# Designing a helical minibinder against a putative integrase/recombinase

A protein surface that mixes hydrocarbon with charge sets a binder two tasks. Nonpolar side chains have to be covered closely enough to exclude water, while any polar group that loses its water needs a new partner. The site considered here poses both, with helices and loops that place aromatic and aliphatic residues among lysines, carboxylates and exposed backbone.

The target is a putative integrase/recombinase protein from Ochrophyta, possibly a single domain of it. The binder is a helical miniprotein of 68 residues. All structures and effects described here come from computation, and none is measured in an experiment.

Target sequence: MVKIKQEREEKETRKQARANRKRLPKRDPMTAEIYKELIKEAEGPTYLHVRLRLAFCLLAVTGVRINELVNIKISQLKTLTQESWIAIDRSKRGPSNHKAFLTKEGKKIIQDRKKDFQFIFLIKEPDAYVFTSEAKHYQKLRREAITKDVNKVMRSVSKQLPGQPNITSHSFRIGYITQLWKDSKDIEFVKQSIGHRTLDTTSAYVNKLSDQEEFISQLE

Starting binder: MTLEERLEAAAEHSREEIRVLRRELREARRRGASPEEIRDIEGEIRYYEVYLRIAEYELRRERRRQRQ

The predicted pose of the binder on its target:
Amino acid sequence: MVKIKQEREEKETRKQARANRKRLPKRDPMTAEIYKELIKEAEGPTYLHVRLRLAFCLLAVTGVRINELVNIKISQLKTLTQESWIAIDRSKRGPSNHKAFLTKEGKKIIQDRKKDFQFIFLIKEPDAYVFTSEAKHYQKLRREAITKDVNKVMRSVSKQLPGQPNITSHSFRIGYITQLWKDSKDIEFVKQSIGHRTLDTTSAYVNKLSDQEEFISQLE
Amino acid sequence: MTLEERLEAAAEHSREEIRVLRRELREARRRGASPEEIRDIEGEIRYYEVYLRIAEYELRRERRRQRQ
């Protein structure tokens, strides 16, 4: 009697703890409105402003992670602007040269950044990194440096917006997946564009954004 | 091409674009273009002025580095 009651109470306590963990704040998706505010905040007269706008643009249109972003080369960026896809090396967790395809919104974002692209293509060789330090344009930028720059602007913009959305670099990946799904309605195409090993993550994002419970049920 | 040569080309490209856009701005003003069209042309000039400033600054830095 006492032991059974005690075991029930412990089980109920674990259920509550588990439920409380699920209430942690979720990351909000990147939207066109938030992206525009990030670009507006990144307007300015310096190389660092150009670099920051390029970072937001590439995060938004490809959904890459920061550690993938810093490895992008000018030749890959030219392919993206000309052919609407970019090869991303996800070497430890998937096939090399994984292709991320532009969405309809992504093509518009690329066009809006045409001048920044033209400028960077003039000053850098095809085999150079897109993201380099200000002091030495040939030196690859460290992941931590671009993370700090991106996060600073995202925190500033979040504070200015109604509801103070919880945006992080991962919010771009959520936004990209959502747009890719909306454009194609084809889970296999979405999976191809983000990497096959992230299917469970893709399904969770689509379902979390309340777009397609029907879509998720088809994965069984 | 060397980094210096690329930076020189970027600066010259920006100067050319600014020259073209200033001509377009004068024509738009002469024909009484809308305030929105005027602001768009002025905005494009400002973007190229930024690129020119960056290229010129980096060119000076590269030339100093070469002398060392």

Each variant carries one edit to the binder and is compared with the parent sequence, meaning the best design up to that point.

## Helix 2 at Asp116 and helix 1 at Ile123

Carrying Y51Q, the binder is predicted to bind far worse than the parent sequence. Binder Tyr51, on helix 2, packs against target Lys115 and Phe119 and hydrogen bonds to Asp116, including its backbone. Tyrosine suits such a mixed site because it offers a flat, largely nonpolar ring with a polar tip. Glutamine can form hydrogen bonds too, but it is shorter and has no ring, so it probably cannot do both jobs. The variant has no reliable modelled pose from which to read new contacts, and the edit is dropped.

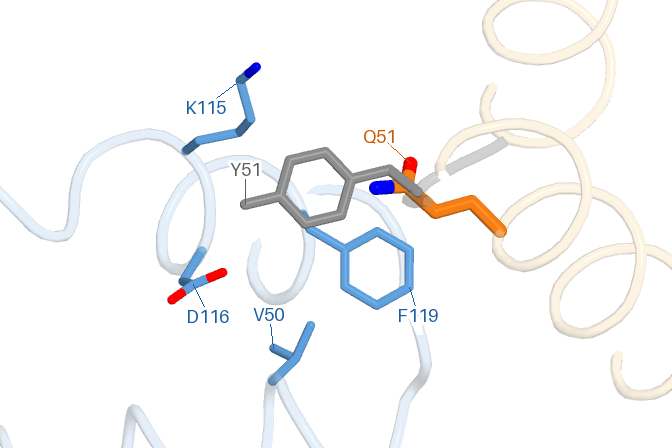
Y51Q beside target Val50, Lys115, Asp116 and Phe119, with the old side chain in gray, the new one in orange and target residues in blue. Here and below, any dashes link polar atoms that lie close in one sampled model; the discussion ignores those that don't recur across predictions.

Note that L3V is expected to weaken the complex greatly. Binder Leu3, near the start of helix 1, only grazes target Ile123, and with valine there the binder cannot be placed with confidence. So light a contact does not explain so large a loss. Valine's shorter reach or its lower helix propensity may contribute. Leu3 stays in the parent sequence.

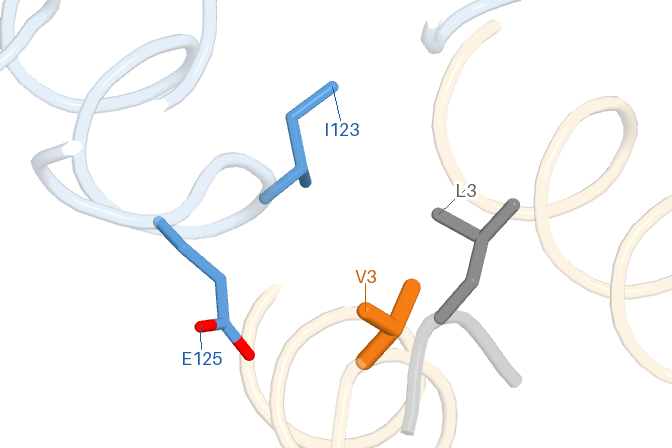
L3V with target Ile123 and Glu125.

## The edge of the site at Lys115

With E44S, the predicted association with the target improves. Binder residue 44, on helix 2, just brushes target Lys115 whether it is glutamate or serine. The new contact appears about a turn along the helix, where binder Tyr47 gains a hydrogen bond to target Arg113. Removing a negative charge near a lysine might look unfavorable, but the glutamate forms no salt bridge with it. Perhaps the smaller, neutral serine lets its neighbors settle differently. Ser44 becomes part of the parent sequence.

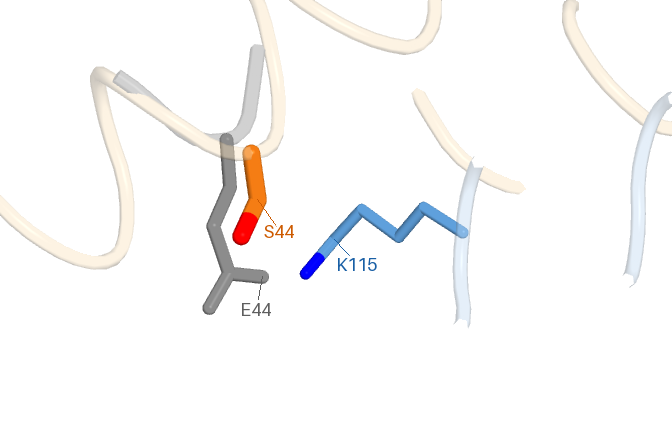
E44S next to target Lys115.

## The patch around Phe119 and Ile123

Carrying L7I, the binder is computed to bind much more poorly than the parent sequence. Binder Leu7, on helix 1, rests against target Ile123, and the variant yields no dependable arrangement of the two chains. Leucine and isoleucine are isomers of similar hydrophobicity, which points to shape as the likely cause. Isoleucine branches at the beta carbon, moving bulk toward the backbone and restricting the conformations available in a helix. Leucine is retained.

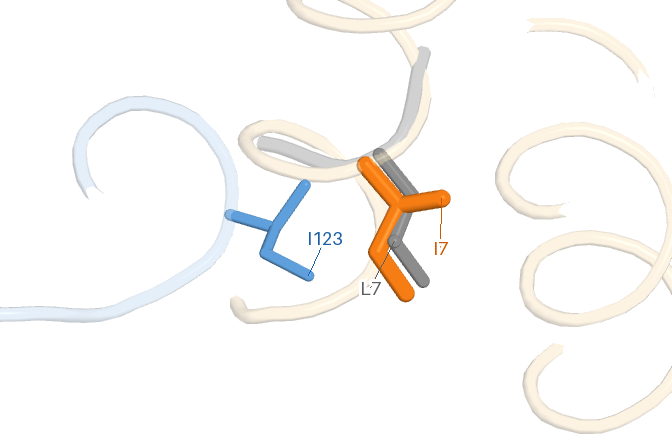
L7I near target Ile123, with the variant laid onto the parent's pose.

Y51N is expected to weaken the complex severely. In the current parent, binder Tyr51 hydrogen bonds to target Asp116 and to the backbone of Lys115 and Asp116, while packing on Lys115 and Phe119. Asparagine is shorter even than glutamine, and it likewise leaves the pose unresolved. A small amide presumably neither reaches those polar partners nor covers the phenylalanine, and the edit is set aside.

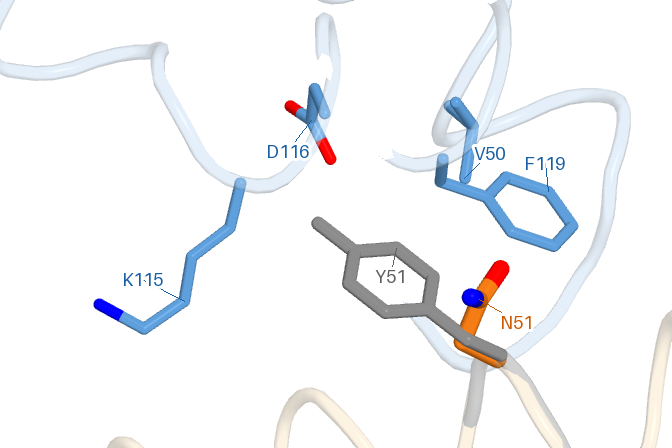
Y51N overlaid on the parent's pose, among target Val50, Lys115, Asp116 and Phe119.

With I54M, the modelled association deteriorates sharply. Binder Ile54, a turn beyond Tyr51, fits against target Thr46, Tyr47 and Phe119. No trustworthy pose emerges with methionine. It is also nonpolar, but its long, flexible chain may fill this space less well than a compact branched one, and it costs more entropy to hold still. Ile54 remains. Set beside L7I, this suggests that beta branching has to be judged position by position.

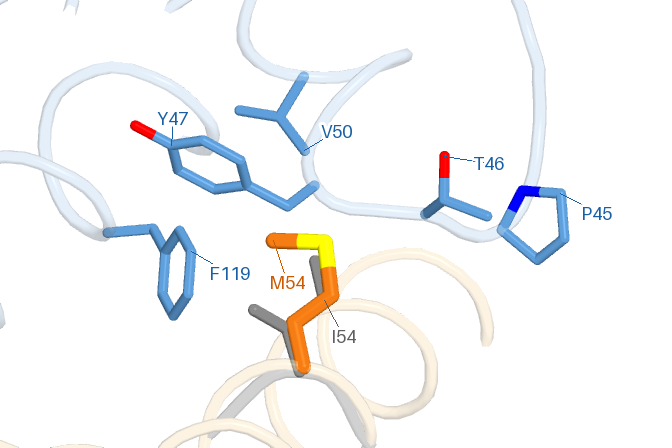
I54M on the parent's pose, with target Pro45, Thr46, Tyr47, Val50 and Phe119.

## Arginine and tyrosine contacts around the rim

Carrying R61Y, the binder is predicted to hold the target far less well than the parent sequence does. Binder Arg61, toward the end of helix 2, hydrogen bonds to the backbone of target Glu134 and Ala135. Loops often expose carbonyl oxygens, and a guanidinium group on a flexible chain is well suited to reaching them. Tyrosine's rigid ring and lone hydroxyl probably cannot reproduce that geometry, although the variant's pose is too uncertain to show it. The parent keeps arginine.

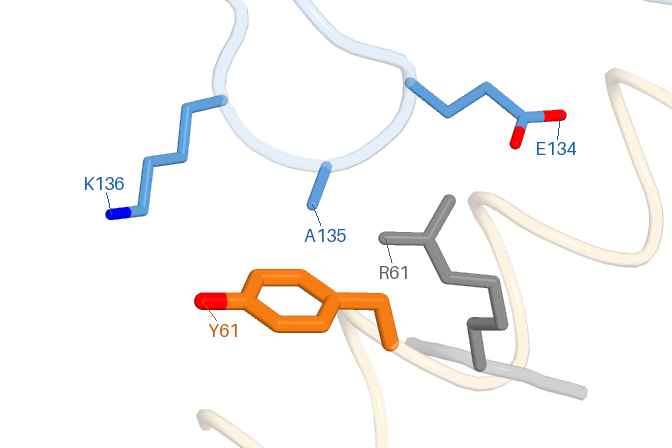
R61Y beside target Glu134, Ala135 and Lys136.

Note that the opposite exchange at another position, Y48R, is expected to destabilize the complex heavily. Binder Tyr48, on helix 2, lies against target Lys115. Much of a lysine side chain is hydrocarbon, which an aromatic ring can cover at no electrostatic cost. Arginine removes the ring and brings a positive charge close to another, and either change could be why no convincing pose is found. The edit is discarded.

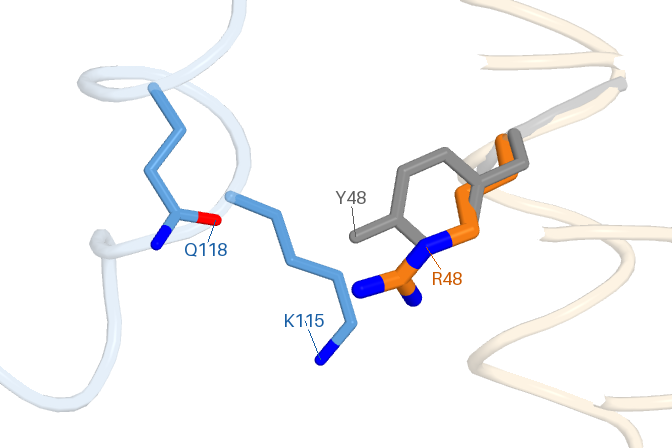
Y48R near target Lys115 and Gln118, shown on the parent's pose.

With R6L, the predicted association falls off steeply. Binder Arg6, on helix 1, hydrogen bonds to the backbone of target Phe121, Leu122 and Lys124, and packs on Lys124 and Glu125. Here a target helix gives way to a loop, and the last carbonyls of a helix lack their usual partners. Arginine can cap them, whereas a leucine side chain donates no hydrogen bonds. Losing that cap plausibly explains why the variant has no well-defined placement. Arg6 is kept.

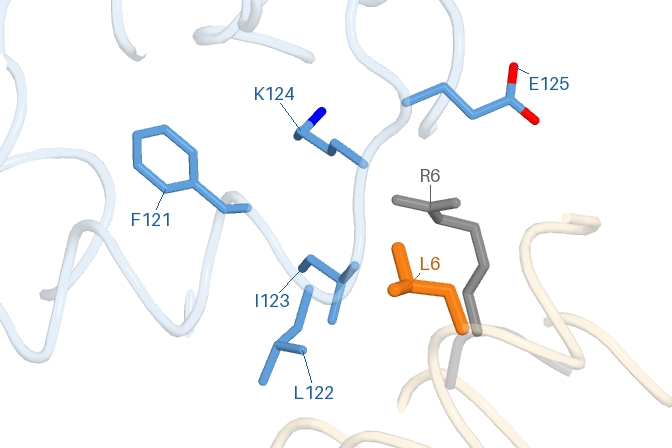
L6 of the R6L variant laid onto the parent's pose, with target Phe121, Leu122, Ile123, Lys124 and Glu125.

## Helix 1 at His137

Carrying L3Y, the binder is predicted to bind far better than the parent sequence. In the parent as it now stands, binder Leu3 packs on target His137, and Tyr3 keeps the same partner. An aromatic ring offers the imidazole a broader, flatter surface than leucine does. Together with the loss seen for the smaller valine, this suggests that the position rewards reach and surface area.

The contacts alone do not account for the size of the gain. In fact, binder Arg6 loses its hydrogen bond to the backbone of target Phe121, and binder Tyr47 loses its bond to target Arg113. Tyr3 joins Ser44 in the parent sequence.

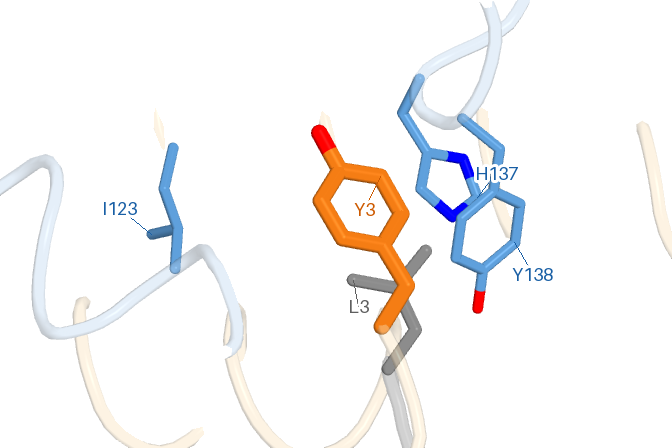
L3Y with target Ile123, His137 and Tyr138.

## Along helix 2

Y51N, now made in the parent that contains Tyr3, is again expected to weaken the complex greatly. Binder Tyr51 still packs on target Lys115 and Phe119 and hydrogen bonds to Asp116 and the neighboring backbone, while the asparagine variant again lacks a credible pose. The gain on helix 1 apparently cannot make up for this loss on helix 2, so tyrosine stays.

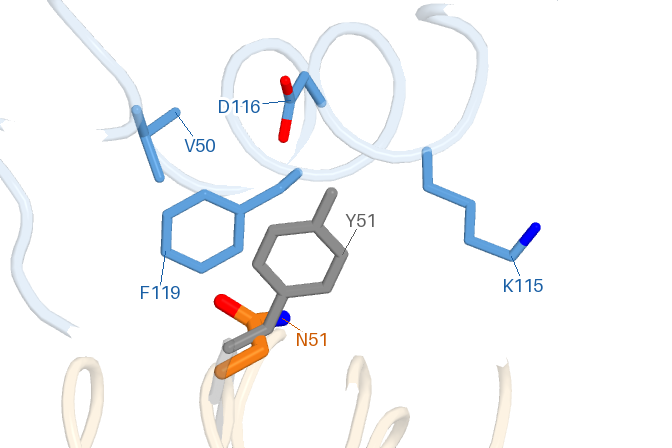
Y51N placed on the current parent's pose, near target Val50, Lys115, Asp116 and Phe119.

With I41L, the modelled association seems to hold about steady. Binder residue 41, earlier in helix 2, makes no persistent contact with the target as either isoleucine or leucine. Elsewhere, binder His13 gains packing and a hydrogen bond with target Gln118, while binder Arg61 loses a salt bridge that it makes with target Glu134 in this parent. An exchange of isomers, costly at position 7, is probably tolerated here because there is no target surface to fit. It brings no clear benefit and is not carried forward.

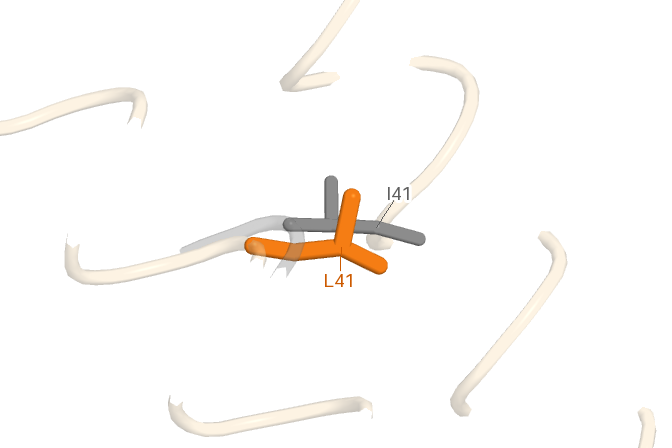
I41L, with no target residue close enough to be drawn.

Carrying E37I, the binder is predicted to bind much like the parent sequence. Binder position 37 lies another turn back along helix 2, and neither glutamate nor isoleucine touches the target consistently. Binder Arg61 trades its salt bridge with target Glu134 for a hydrogen bond to that residue's backbone. Even a switch from charged to nonpolar seems to matter little this far from the interface. The parent retains Glu37.

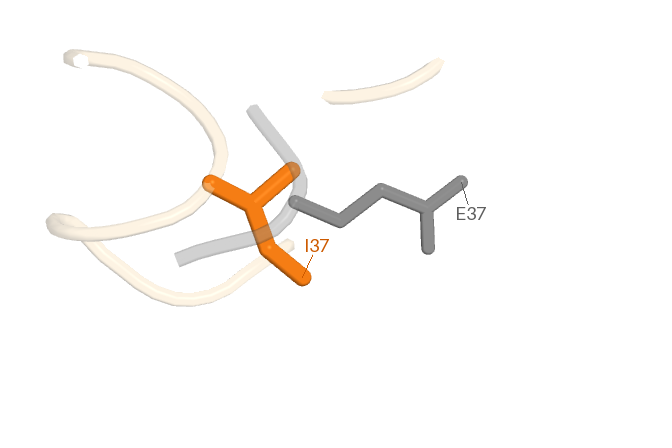
E37I, which has no target residue near enough to show.

Note that Y51W is expected to weaken the complex drastically. Tryptophan is aromatic and can donate a hydrogen bond, yet no confident model of the complex results. Its indole is wider than the ring of binder Tyr51 and carries its donor in a different place, so it may be unable to lie against target Lys115 and Phe119 while bonding to Asp116. With both smaller amides and a larger aromatic losing, the likely requirement is tyrosine's particular shape and hydroxyl position. The edit is dropped.

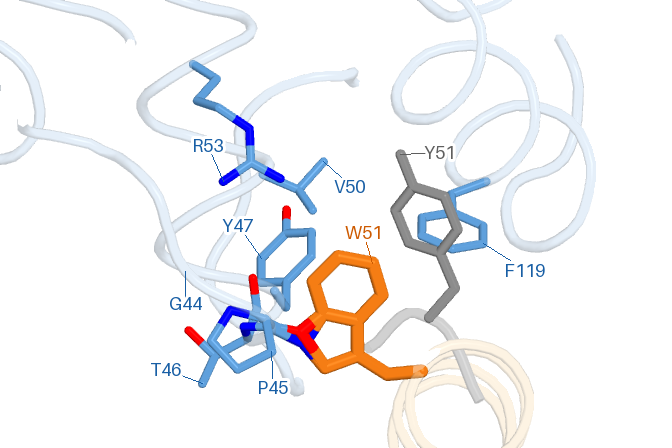
Y51W with target Gly44, Pro45, Thr46, Tyr47, Val50, Arg53 and Phe119.

## The loop at Glu134

With Y57K, the predicted association improves. Binder Tyr57, on helix 2, makes only glancing contact with target Glu134, whereas Lys57 packs against it and forms a salt bridge. A flexible, positive side chain is a natural match for a loop carboxylate.

Binder Arg61 loses its own salt bridge to Glu134, so the pairing effectively moves from one residue to another. Elsewhere, binder Ala10 gains packing on target Phe119, binder Tyr51 gains packing on target Val50, and binder Arg53 hydrogen bonds to the backbone of target Pro45. The benefit may therefore reflect a closer overall fit as well as the new ion pair. Lys57 is kept.

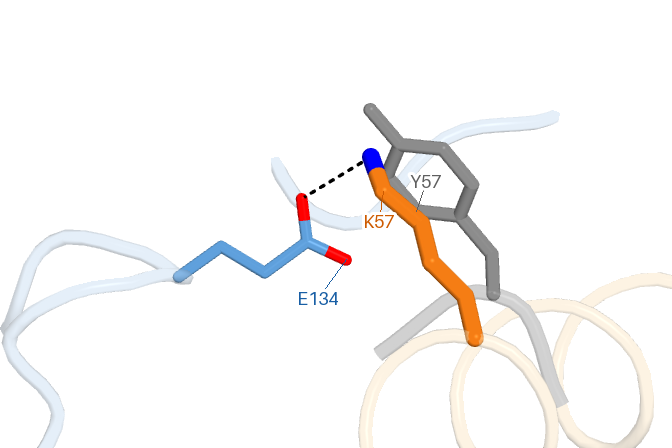
Y57K beside target Glu134.

## The assembled interface

The best design overall carries L3Y/E44S/Y57K. It is predicted to bind far better than the starting binder, and its interface is modelled with confidence.

Final binder: MTYEERLEAAAEHSREEIRVLRRELREARRRGASPEEIRDIEGSIRYYEVYLRIAEKELRRERRRQRQ

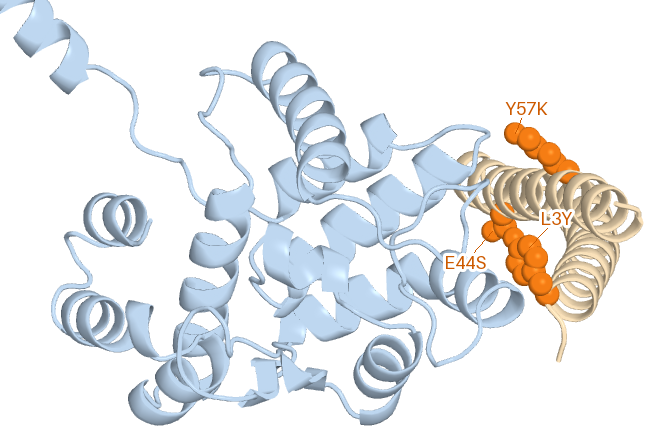
The whole final complex, with the target in pale blue, the binder in pale orange and the side chains that differ from the start as orange spheres.

In this model, the hydrogen bonds from binder Arg6 to the target Phe121 backbone and from binder Tyr47 to target Arg113 are both present again, a reminder that individual contacts come and go between predictions. Binder Glu58 lies close to target Glu134, a pairing of like charges that no variant tests.

## What this target wants from a binder

At the center of the site, the predictions favor closely fitted side chains on binder helix 2: tyrosine at 51 to cover target Phe119 and bond to Asp116, isoleucine at 54 against target Thr46, Tyr47 and Phe119, and a neutral aromatic ring at 48 along target Lys115. On helix 1 they favor leucine at 7 against target Ile123 and tyrosine at 3 against target His137.

Around the rim, they favor long, positively charged donors on the binder: Arg6 for the target backbone at Phe121, Leu122 and Lys124, and Lys57 and Arg61 for the loop at target Glu134 and Ala135. Serine is preferred to glutamate at binder position 44, while positions 37 and 41 appear indifferent to the edits tried.

The predictions argue against amides or tryptophan at binder position 51, valine at 3, arginine at 48, and leucine or tyrosine in place of Arg6 and Arg61, respectively. They also warn against seemingly conservative swaps at positions 7 and 54, where matching the shape of the target appears to matter as much as being nonpolar.